The site on the bacterial NadR/Ttd14 AAA domain-containing protein poses a mixed chemical problem. Its helices, strands and loops present nonpolar side chains alongside positive charges, hydroxyls and exposed backbone, so a binder has to cover greasy surface without stranding polar groups. The binder here is a helical minibinder of 67 residues. All structures and binding outcomes below are computed, not measured.

Target sequence: MNHLFVLTGGPGGGKTALLDALAERGYRVVPESARSIIKERLAAELSPRPDPVAFAQDILKSDIEKYRSVAVGEQATFFDRGVLDALYMLNAESALSRADIANYVQMILYNPVVFLLPPWEDIYAIDSERDQTFEESLEVFEGMKSWYSQWGYKTLEVPRDTVEERATFILQRLENL

Starting binder: GEEELLFRYREVLRRLFKRGITEPKDVIDALKEELKEVEKDPSPEAQAFAKFLKRIIEQQEADARSQ

Computed backbone of the complex, before any changes:
């Protein structure tokens, strides 16, 4: 059984707190790439947000490198977003052909079950960067759900609950997969 | 179980992608052709996969319409 799991969705779903709880339980967590890329650009005195295509390309490169660094072995690993998230961004910009996307999808093999975190209005209001509305977050969530399904993954929504109950939900599903 | 059905479905997709069938409409059409072949096999395993494929096709059609 593949032990590489993706957590994804739109912003505002409580993903950071949940991933922290999984890490505290001893699981490997691979952080998302966007914040590191923004930090590197600011250190180089560049615009913090490059054009959407360049940004998604940087994320894709970083996420493939991270995947490769942990791909072998049996250690359960939770990714804060997956390579397909970057492919979604590039597809929205018409920056990759469907054939290229299919090639990436065939090379990058996560567990076929992907955990989706729908945005919560209360969490979104607290944690958001203010560059998206809650409604836009729902659209990203639904788009990501459809995207992963289109490329052969089963999506499983993590219920709204305490962080500890959400972590338990995920770990119980791992035992059943 | 579901793990076996999902694995078999992903193998169908892999074959389609290698043939260059990647657009959602073309994938849906190819899945419908796969379903016709799977339905010819009366075994419980094939019939379970046929039901699984029907649900996938319905979902993919619904997603395509909302785009």
């Amino acid at each position: 059984m593949n032990h590489l799991f993706v957590l994804t969705g739109g912003p505002g779903g409580g993903k950071t707190a949940l991933l922290d709880a999984l890490a505290e339980r001893g699981y490997r967590v691979v952080p998302e790439s966007a914040r590191s890329i923004i930090k590197e650009r600011l250190a180089a005195e560049l615009s913090p947000r490059p054009d959407p295509v360049a940004f998604a390309q940087d994320i894709l490169k970083s996420d493939i490198e991270k995947y490769r660094s942990v791909a072998v072995g049996e250690q359960a690993t939770f990714f804060d977003r997956g390579v397909l998230d970057a492919l979604y961004m590039l597809n929205a910009e018409s920056a990759l052909s469907r054939a290229d996307i299919a090639n990436y999808v065939q090379m990058i093999l996560y567990n076929p079950v992907v955990f989706l975190l729908p945005p919560w209005e209360d969490i979104y209001a607290i944690d958001s960067e203010r560059d998206q509305t809650f409604e836009e977050s729902l659209e990203v969530f639904e788009g990501m759900k459809s995207w992963y399904s289109q490329w052969g993954y089963k999506t499983l929504e993590v219920p709204r609950d305490t962080v500890e109950e959400r972590a338990t939900f995920i770990l119980q599903r791992l035992e059943n997969l | 179980g579901e793990e076996e059905l999902l694995f078999r479905y992903r193998e169908v997709l892999r074959r389609l992608f290698k043939r260059g069938i990647t657009e959602p409409k073309d994938v849906i059409d190819a899945l419908k052709e796969e379903l016709k072949e799977v339905e010819k096999d009366p075994s419980p395993e094939a019939q379970a996969f046929a039901k699984f494929l029907k649900r996938i096709i319905e979902q993919q059609e619904a997603d395509a319409r909302s785009q």

Each candidate is made from the template, meaning the best design so far.

## Candidate 1

With Phe17 to Met and Gln59 to Thr, interaction with the target is predicted to be disfavoured. In the binder's first helix, Met17 retains the phenylalanine's contacts with target Ala102, Gln106 and Trp151 and adds Val105. In the third helix, Thr59 loses a glancing contact with target Ser149. A flexible chain may suit this patch less than an aromatic ring, although either mutation could be responsible.

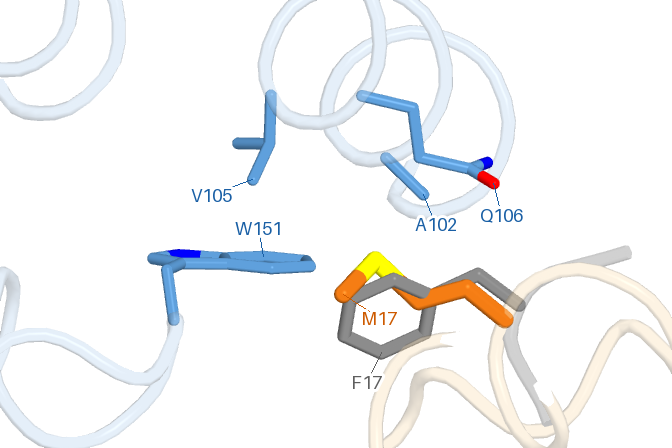
Phe17 to Met beside target Ala102, Val105, Gln106 and Trp151, with the old side chain gray, the new one orange and target residues blue. In every panel, a dashed line is a polar contact in that particular model; the text follows the consensus of the predictions, so the two can differ.

## Candidate 2

The binder with Phe17 to His and Glu23 to Asp is a weaker predicted hit than the template. The smaller, more polar ring touches target Arg98 and Trp151 but leaves Ala102 and Gln106. In the binder's loop, the shortened Asp23 no longer reaches target Arg98, and binder Glu2 also stops resting against target Lys154.

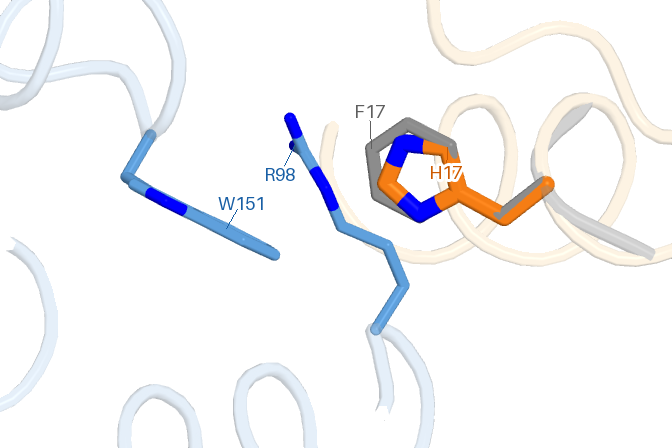
Phe17 to His near target Arg98 and Trp151, with the old binder laid onto the new pose.

## Candidate 3

Following Glu3 to Leu and Arg10 to Gln, the target is expected to be bound better than by the template. Both lie in the first helix. Position 3 trades target Met1 for Pro112 and Leu177, plausible nonpolar partners for leucine. Gln10 keeps the hydrogen bond to the backbone of target Gly152 but gives up arginine's packing against Pro112 and Tyr153, while binder Phe7 settles against that proline. Neither mutation can be credited alone, and both enter the template.

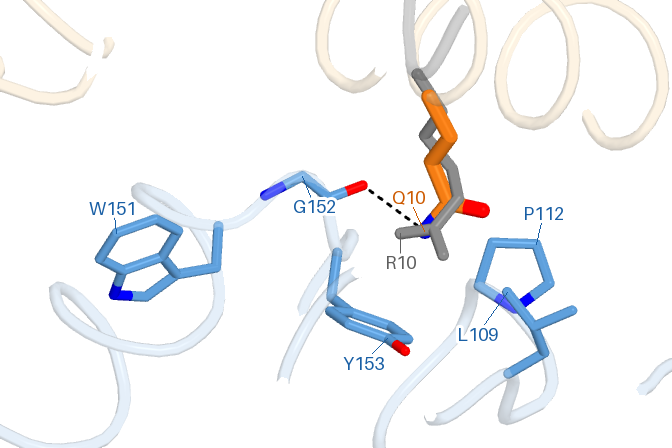
Arg10 to Gln among target Leu109, Pro112, Trp151, Gly152 and Tyr153.

## Candidate 4

The modelled interaction between the target and the variant with Gln10 to Glu and Phe17 to Ile suffers greatly. No reliable bound arrangement emerges, so contacts cannot explain the loss. Chemically, charged glutamate cannot donate a side-chain hydrogen bond to target Gly152, and isoleucine removes the ring beside target Trp151.

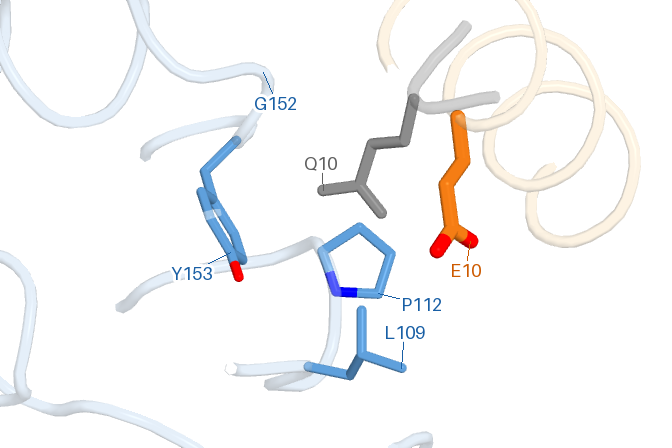
Gln10 to Glu, laid onto the earlier design's pose, near target Leu109, Pro112, Gly152 and Tyr153.

## Candidate 5

The variant with Leu3 to Glu and Phe7 to Val may well, by prediction, bind as tightly as the template. Glu3 only grazes target Leu177, and Val7 loses the ring's contacts with target Asn2 and Pro112. Binder Arg14, however, gains hydrogen bonds to the target backbone at Val105 and Gln106, which may offset the lost packing. The template stays unchanged.

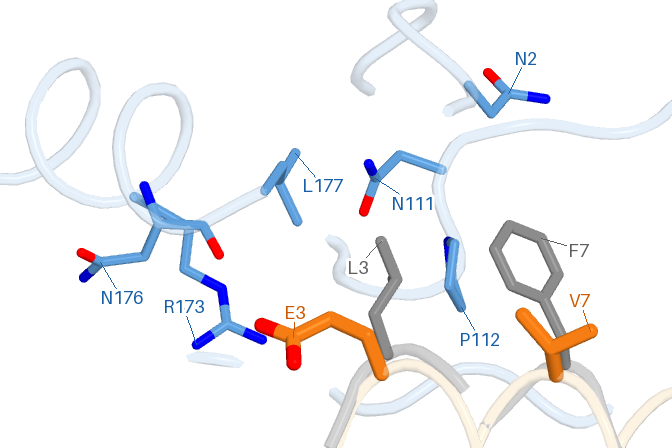
Leu3 to Glu and Phe7 to Val near target Asn2, Pro112 and Leu177.

## Candidate 6

With Thr22 to Val and Ile56 to Lys, interaction with the target is predicted to be favoured. In the binder's loop, Val22 keeps its backbone hydrogen bond to target Arg98 and extends its packing to Ala99 and Ala102. Replacing a hydroxyl with a methyl plausibly suits these alanines. Position 56, in the third helix, makes no lasting contact before or after, though an indirect effect is possible. Binder Gln60 shifts its hydrogen bond from the backbone of target Ser149 to that of Gln150. Both mutations are carried forward.

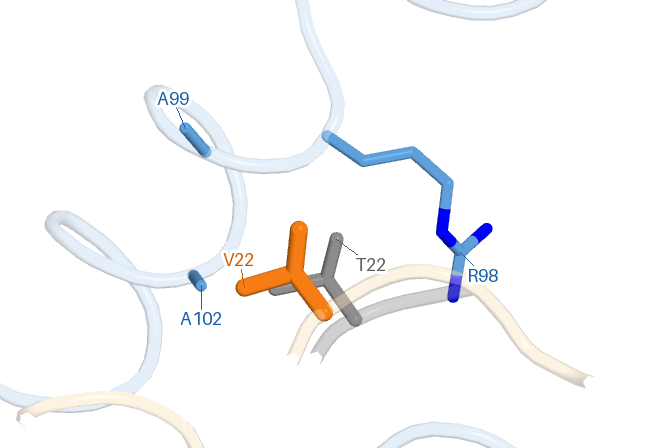
Thr22 to Val beside target Arg98, Ala99 and Ala102.

## Candidate 7

The binder with Gln10 to Tyr and Pro24 to Asp is a far weaker predicted hit than the template. It cannot be placed on the target with confidence, so any explanation is tentative. Tyrosine may fit poorly where glutamine meets target Pro112 and Gly152, and the second helix loses the proline that lies against target Arg98.

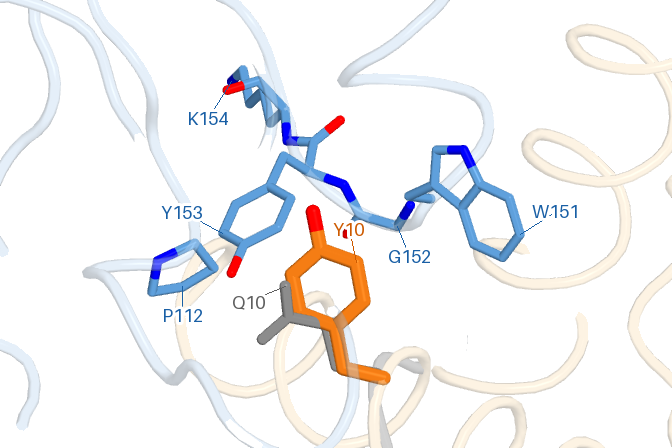
Gln10 to Tyr, laid onto the earlier design's pose, near target Pro112, Gly152 and Tyr153.

## Candidate 8

Following Leu13 to Met and Asp63 to Ala, the target is expected to be bound far worse than by the template. Met13, in the first helix, sits more firmly against target Gly152 than leucine does, while binder Gln10 loses its packing there. In the third helix, Ala63 cannot make aspartate's hydrogen bonds to target Ser146 and Ser149, a likely cost that this pair does not isolate.

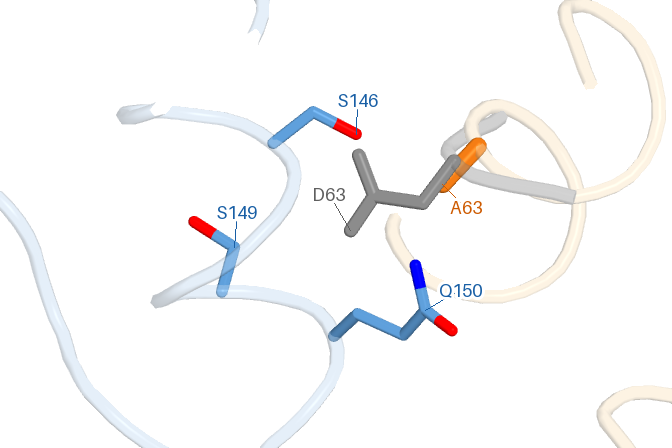
Asp63 to Ala opposite target Ser146, Ser149 and Gln150.

## Candidate 9

The modelled interaction between the target and the variant with Phe7 to Val and Asp26 to Ala benefits. Val7 only brushes target Pro112, and position 26, in the second helix, has no stable target contact in either form. Binder Arg14 gains hydrogen bonds to target Gln106, and binder Glu23 returns to target Arg98, although some packing against target Lys154 and Gly152 is lost. Arg14 gains bonds in both candidates containing Val7, suggesting that a smaller residue lets the helix settle differently. Both mutations join the template, with their separate shares unknown.

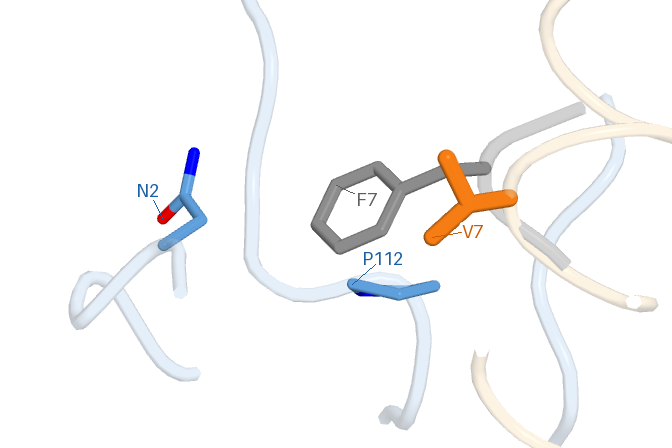
Phe7 to Val near target Asn2 and Pro112.

## Candidate 10

The variant with Gln10 to Arg and Val22 to Thr is predicted to bind much less tightly than the template. Both mutations restore starting residues. Arg10 regains target Tyr153, but Thr22 lets go of target Ala99 and Ala102, and binder Arg14 loses hydrogen bonds involving target Val105, Gln106 and Ile108. Arginine's extra reach apparently does not compensate.

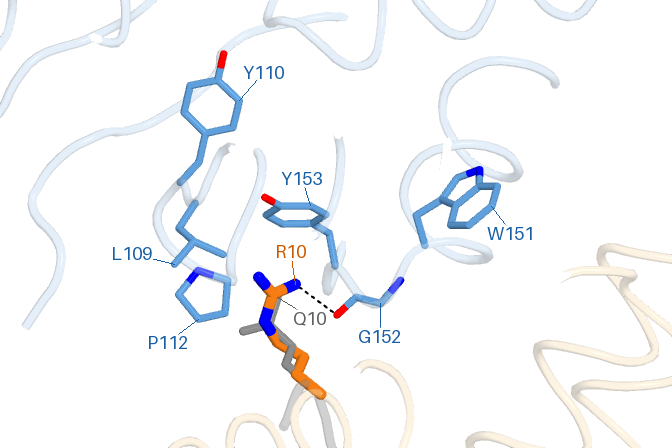
Gln10 to Arg beside target Pro112, Gly152 and Tyr153.

## Candidate 11

With Glu23 to Arg and Gln60 to Ser, interaction with the target is predicted to be strongly disfavoured. Arg23 hardly meets target Arg98, perhaps because like charges repel. Ser60 loses target Gln150, and binder Asp63, though unchanged, loses its bonds to target Ser146 and Ser149.

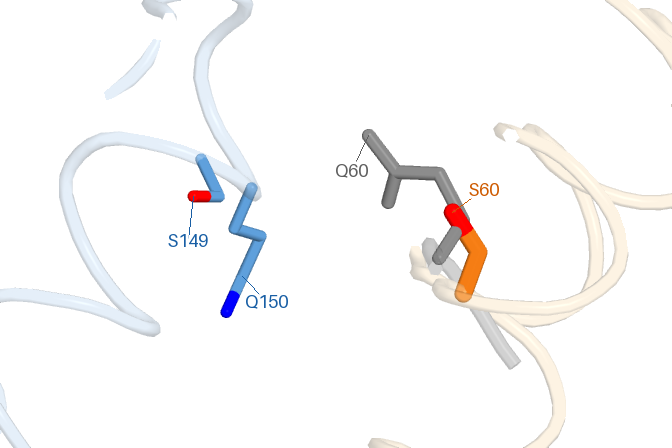
Gln60 to Ser opposite target Ser149 and Gln150.

## Candidate 12

The binder with Glu23 to Asp and Gln60 to Asn is a weaker predicted hit than the template. Each side chain keeps its functional group but is one carbon shorter. Asp23 only skims target Arg98, Asn60 misses target Gln150, and binder Asp63 again parts from both serines. Glutamine's length may therefore help hold the third helix in place.

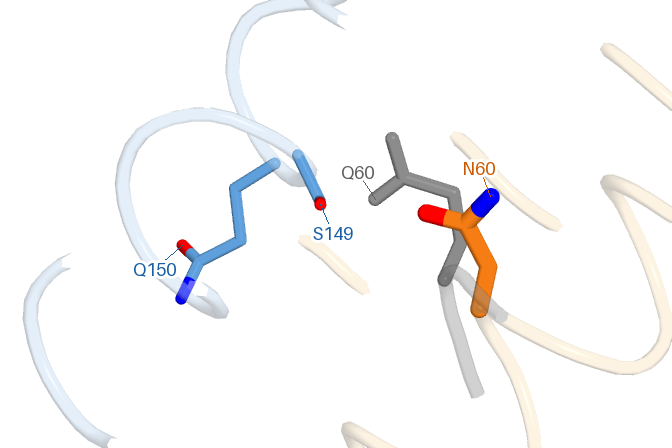
Gln60 to Asn opposite target Ser149 and Gln150.

## Candidate 13

Following Gln60 to Arg and Asp63 to Ile, the target is expected to be bound far worse than by the template. Arg60 still bonds to the backbone of target Gln150 but no longer packs against it. Ile63 touches that glutamine yet offers nothing polar to the target serines. Binder Arg14 also loses bonds to target Val105 and Gln106, suggesting a wider disturbance.

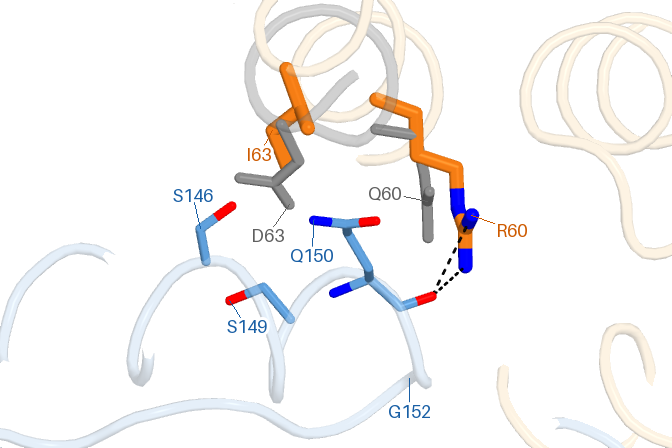
Asp63 to Ile and Gln60 to Arg near target Ser146, Ser149, Gln150 and Gly152.

## Candidate 14

The modelled interaction between the target and the variant with Leu3 to Met and Gln10 to Ser is essentially unaffected. Met3 keeps target Leu177 and exchanges Met1 for Pro112, while binder Glu2 regains packing against target Lys154. Ser10 drops the bond to target Gly152 and merely grazes Leu109, so that bond appears dispensable or compensated. Neither mutation is kept.

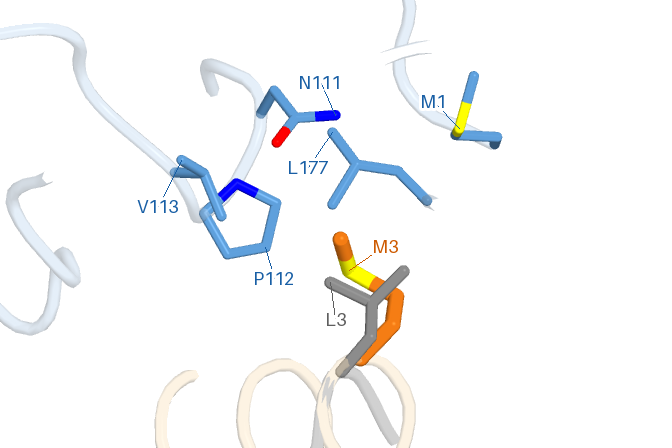
Leu3 to Met near target Met1, Pro112 and Leu177.

## Candidate 15

The variant with Pro24 to Asp and Asp63 to Leu is predicted to bind less tightly than the template. Asp24 forms a salt bridge with target Arg98, and Leu63 covers target Ser146, Ser149 and Gln150 without hydrogen bonding. Binder Arg14 loses its bonds to target Gln106. The new charge pair seemingly fails to repay these losses.

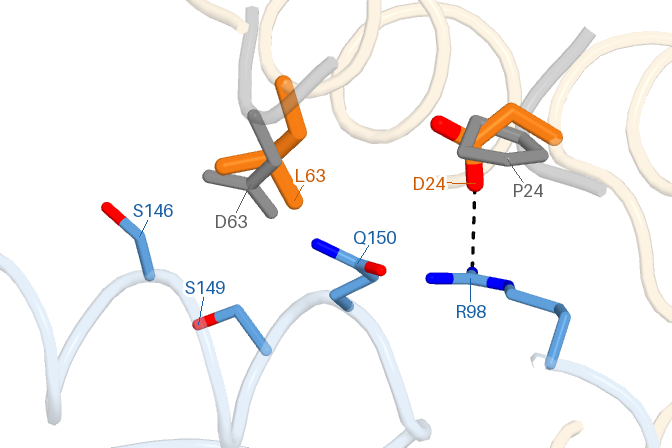
Asp63 to Leu and Pro24 to Asp with target Arg98, Ser146, Ser149 and Gln150.

## The final design and what the target wants

Candidate 9 is the best overall, with a confidently modelled interface and far better predicted binding than the start. It carries Glu3 to Leu, Phe7 to Val, Arg10 to Gln, Thr22 to Val, Asp26 to Ala and Ile56 to Lys.

Final binder: GELELLVRYQEVLRRLFKRGIVEPKAVIDALKEELKEVEKDPSPEAQAFAKFLKRKIEQQEADARSQ

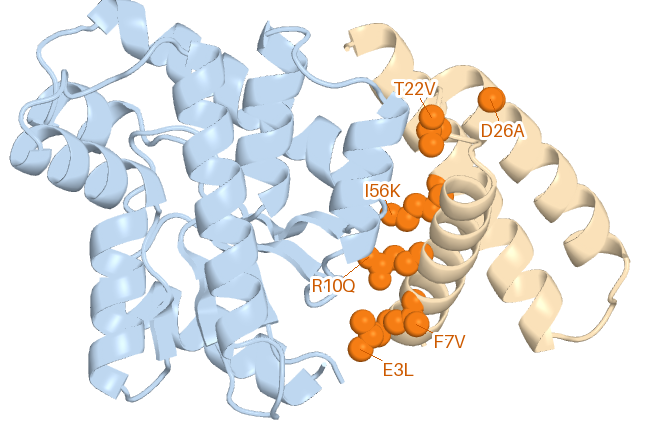
The final complex, with the target pale blue, the binder pale orange and side chains that differ from the start as orange spheres.

Because mutations come in pairs, preferences at single positions are inferences. In the first helix, the predictions favour Phe17 against target Ala102, Gln106 and Trp151, with Arg14 free to hydrogen bond around target Val105, Gln106 and Ile108. They favour glutamine at position 10, facing target Gly152, though serine is tolerated alongside binder Met3. Position 3 is permissive, and position 7 needs no ring.

In and just after the loop, the predictions favour a small nonpolar Val22 against target Ala99 and Ala102, with binder Glu23 and Pro24 beside target Arg98. In the third helix they favour polar groups with enough reach: Gln60 for the backbone of target Gln150, and Asp63 for target Ser146 and Ser149. They argue against replacing Phe17, Glu23, Pro24 or Gln60, placing a charged or aromatic residue at position 10, and making position 63 nonpolar.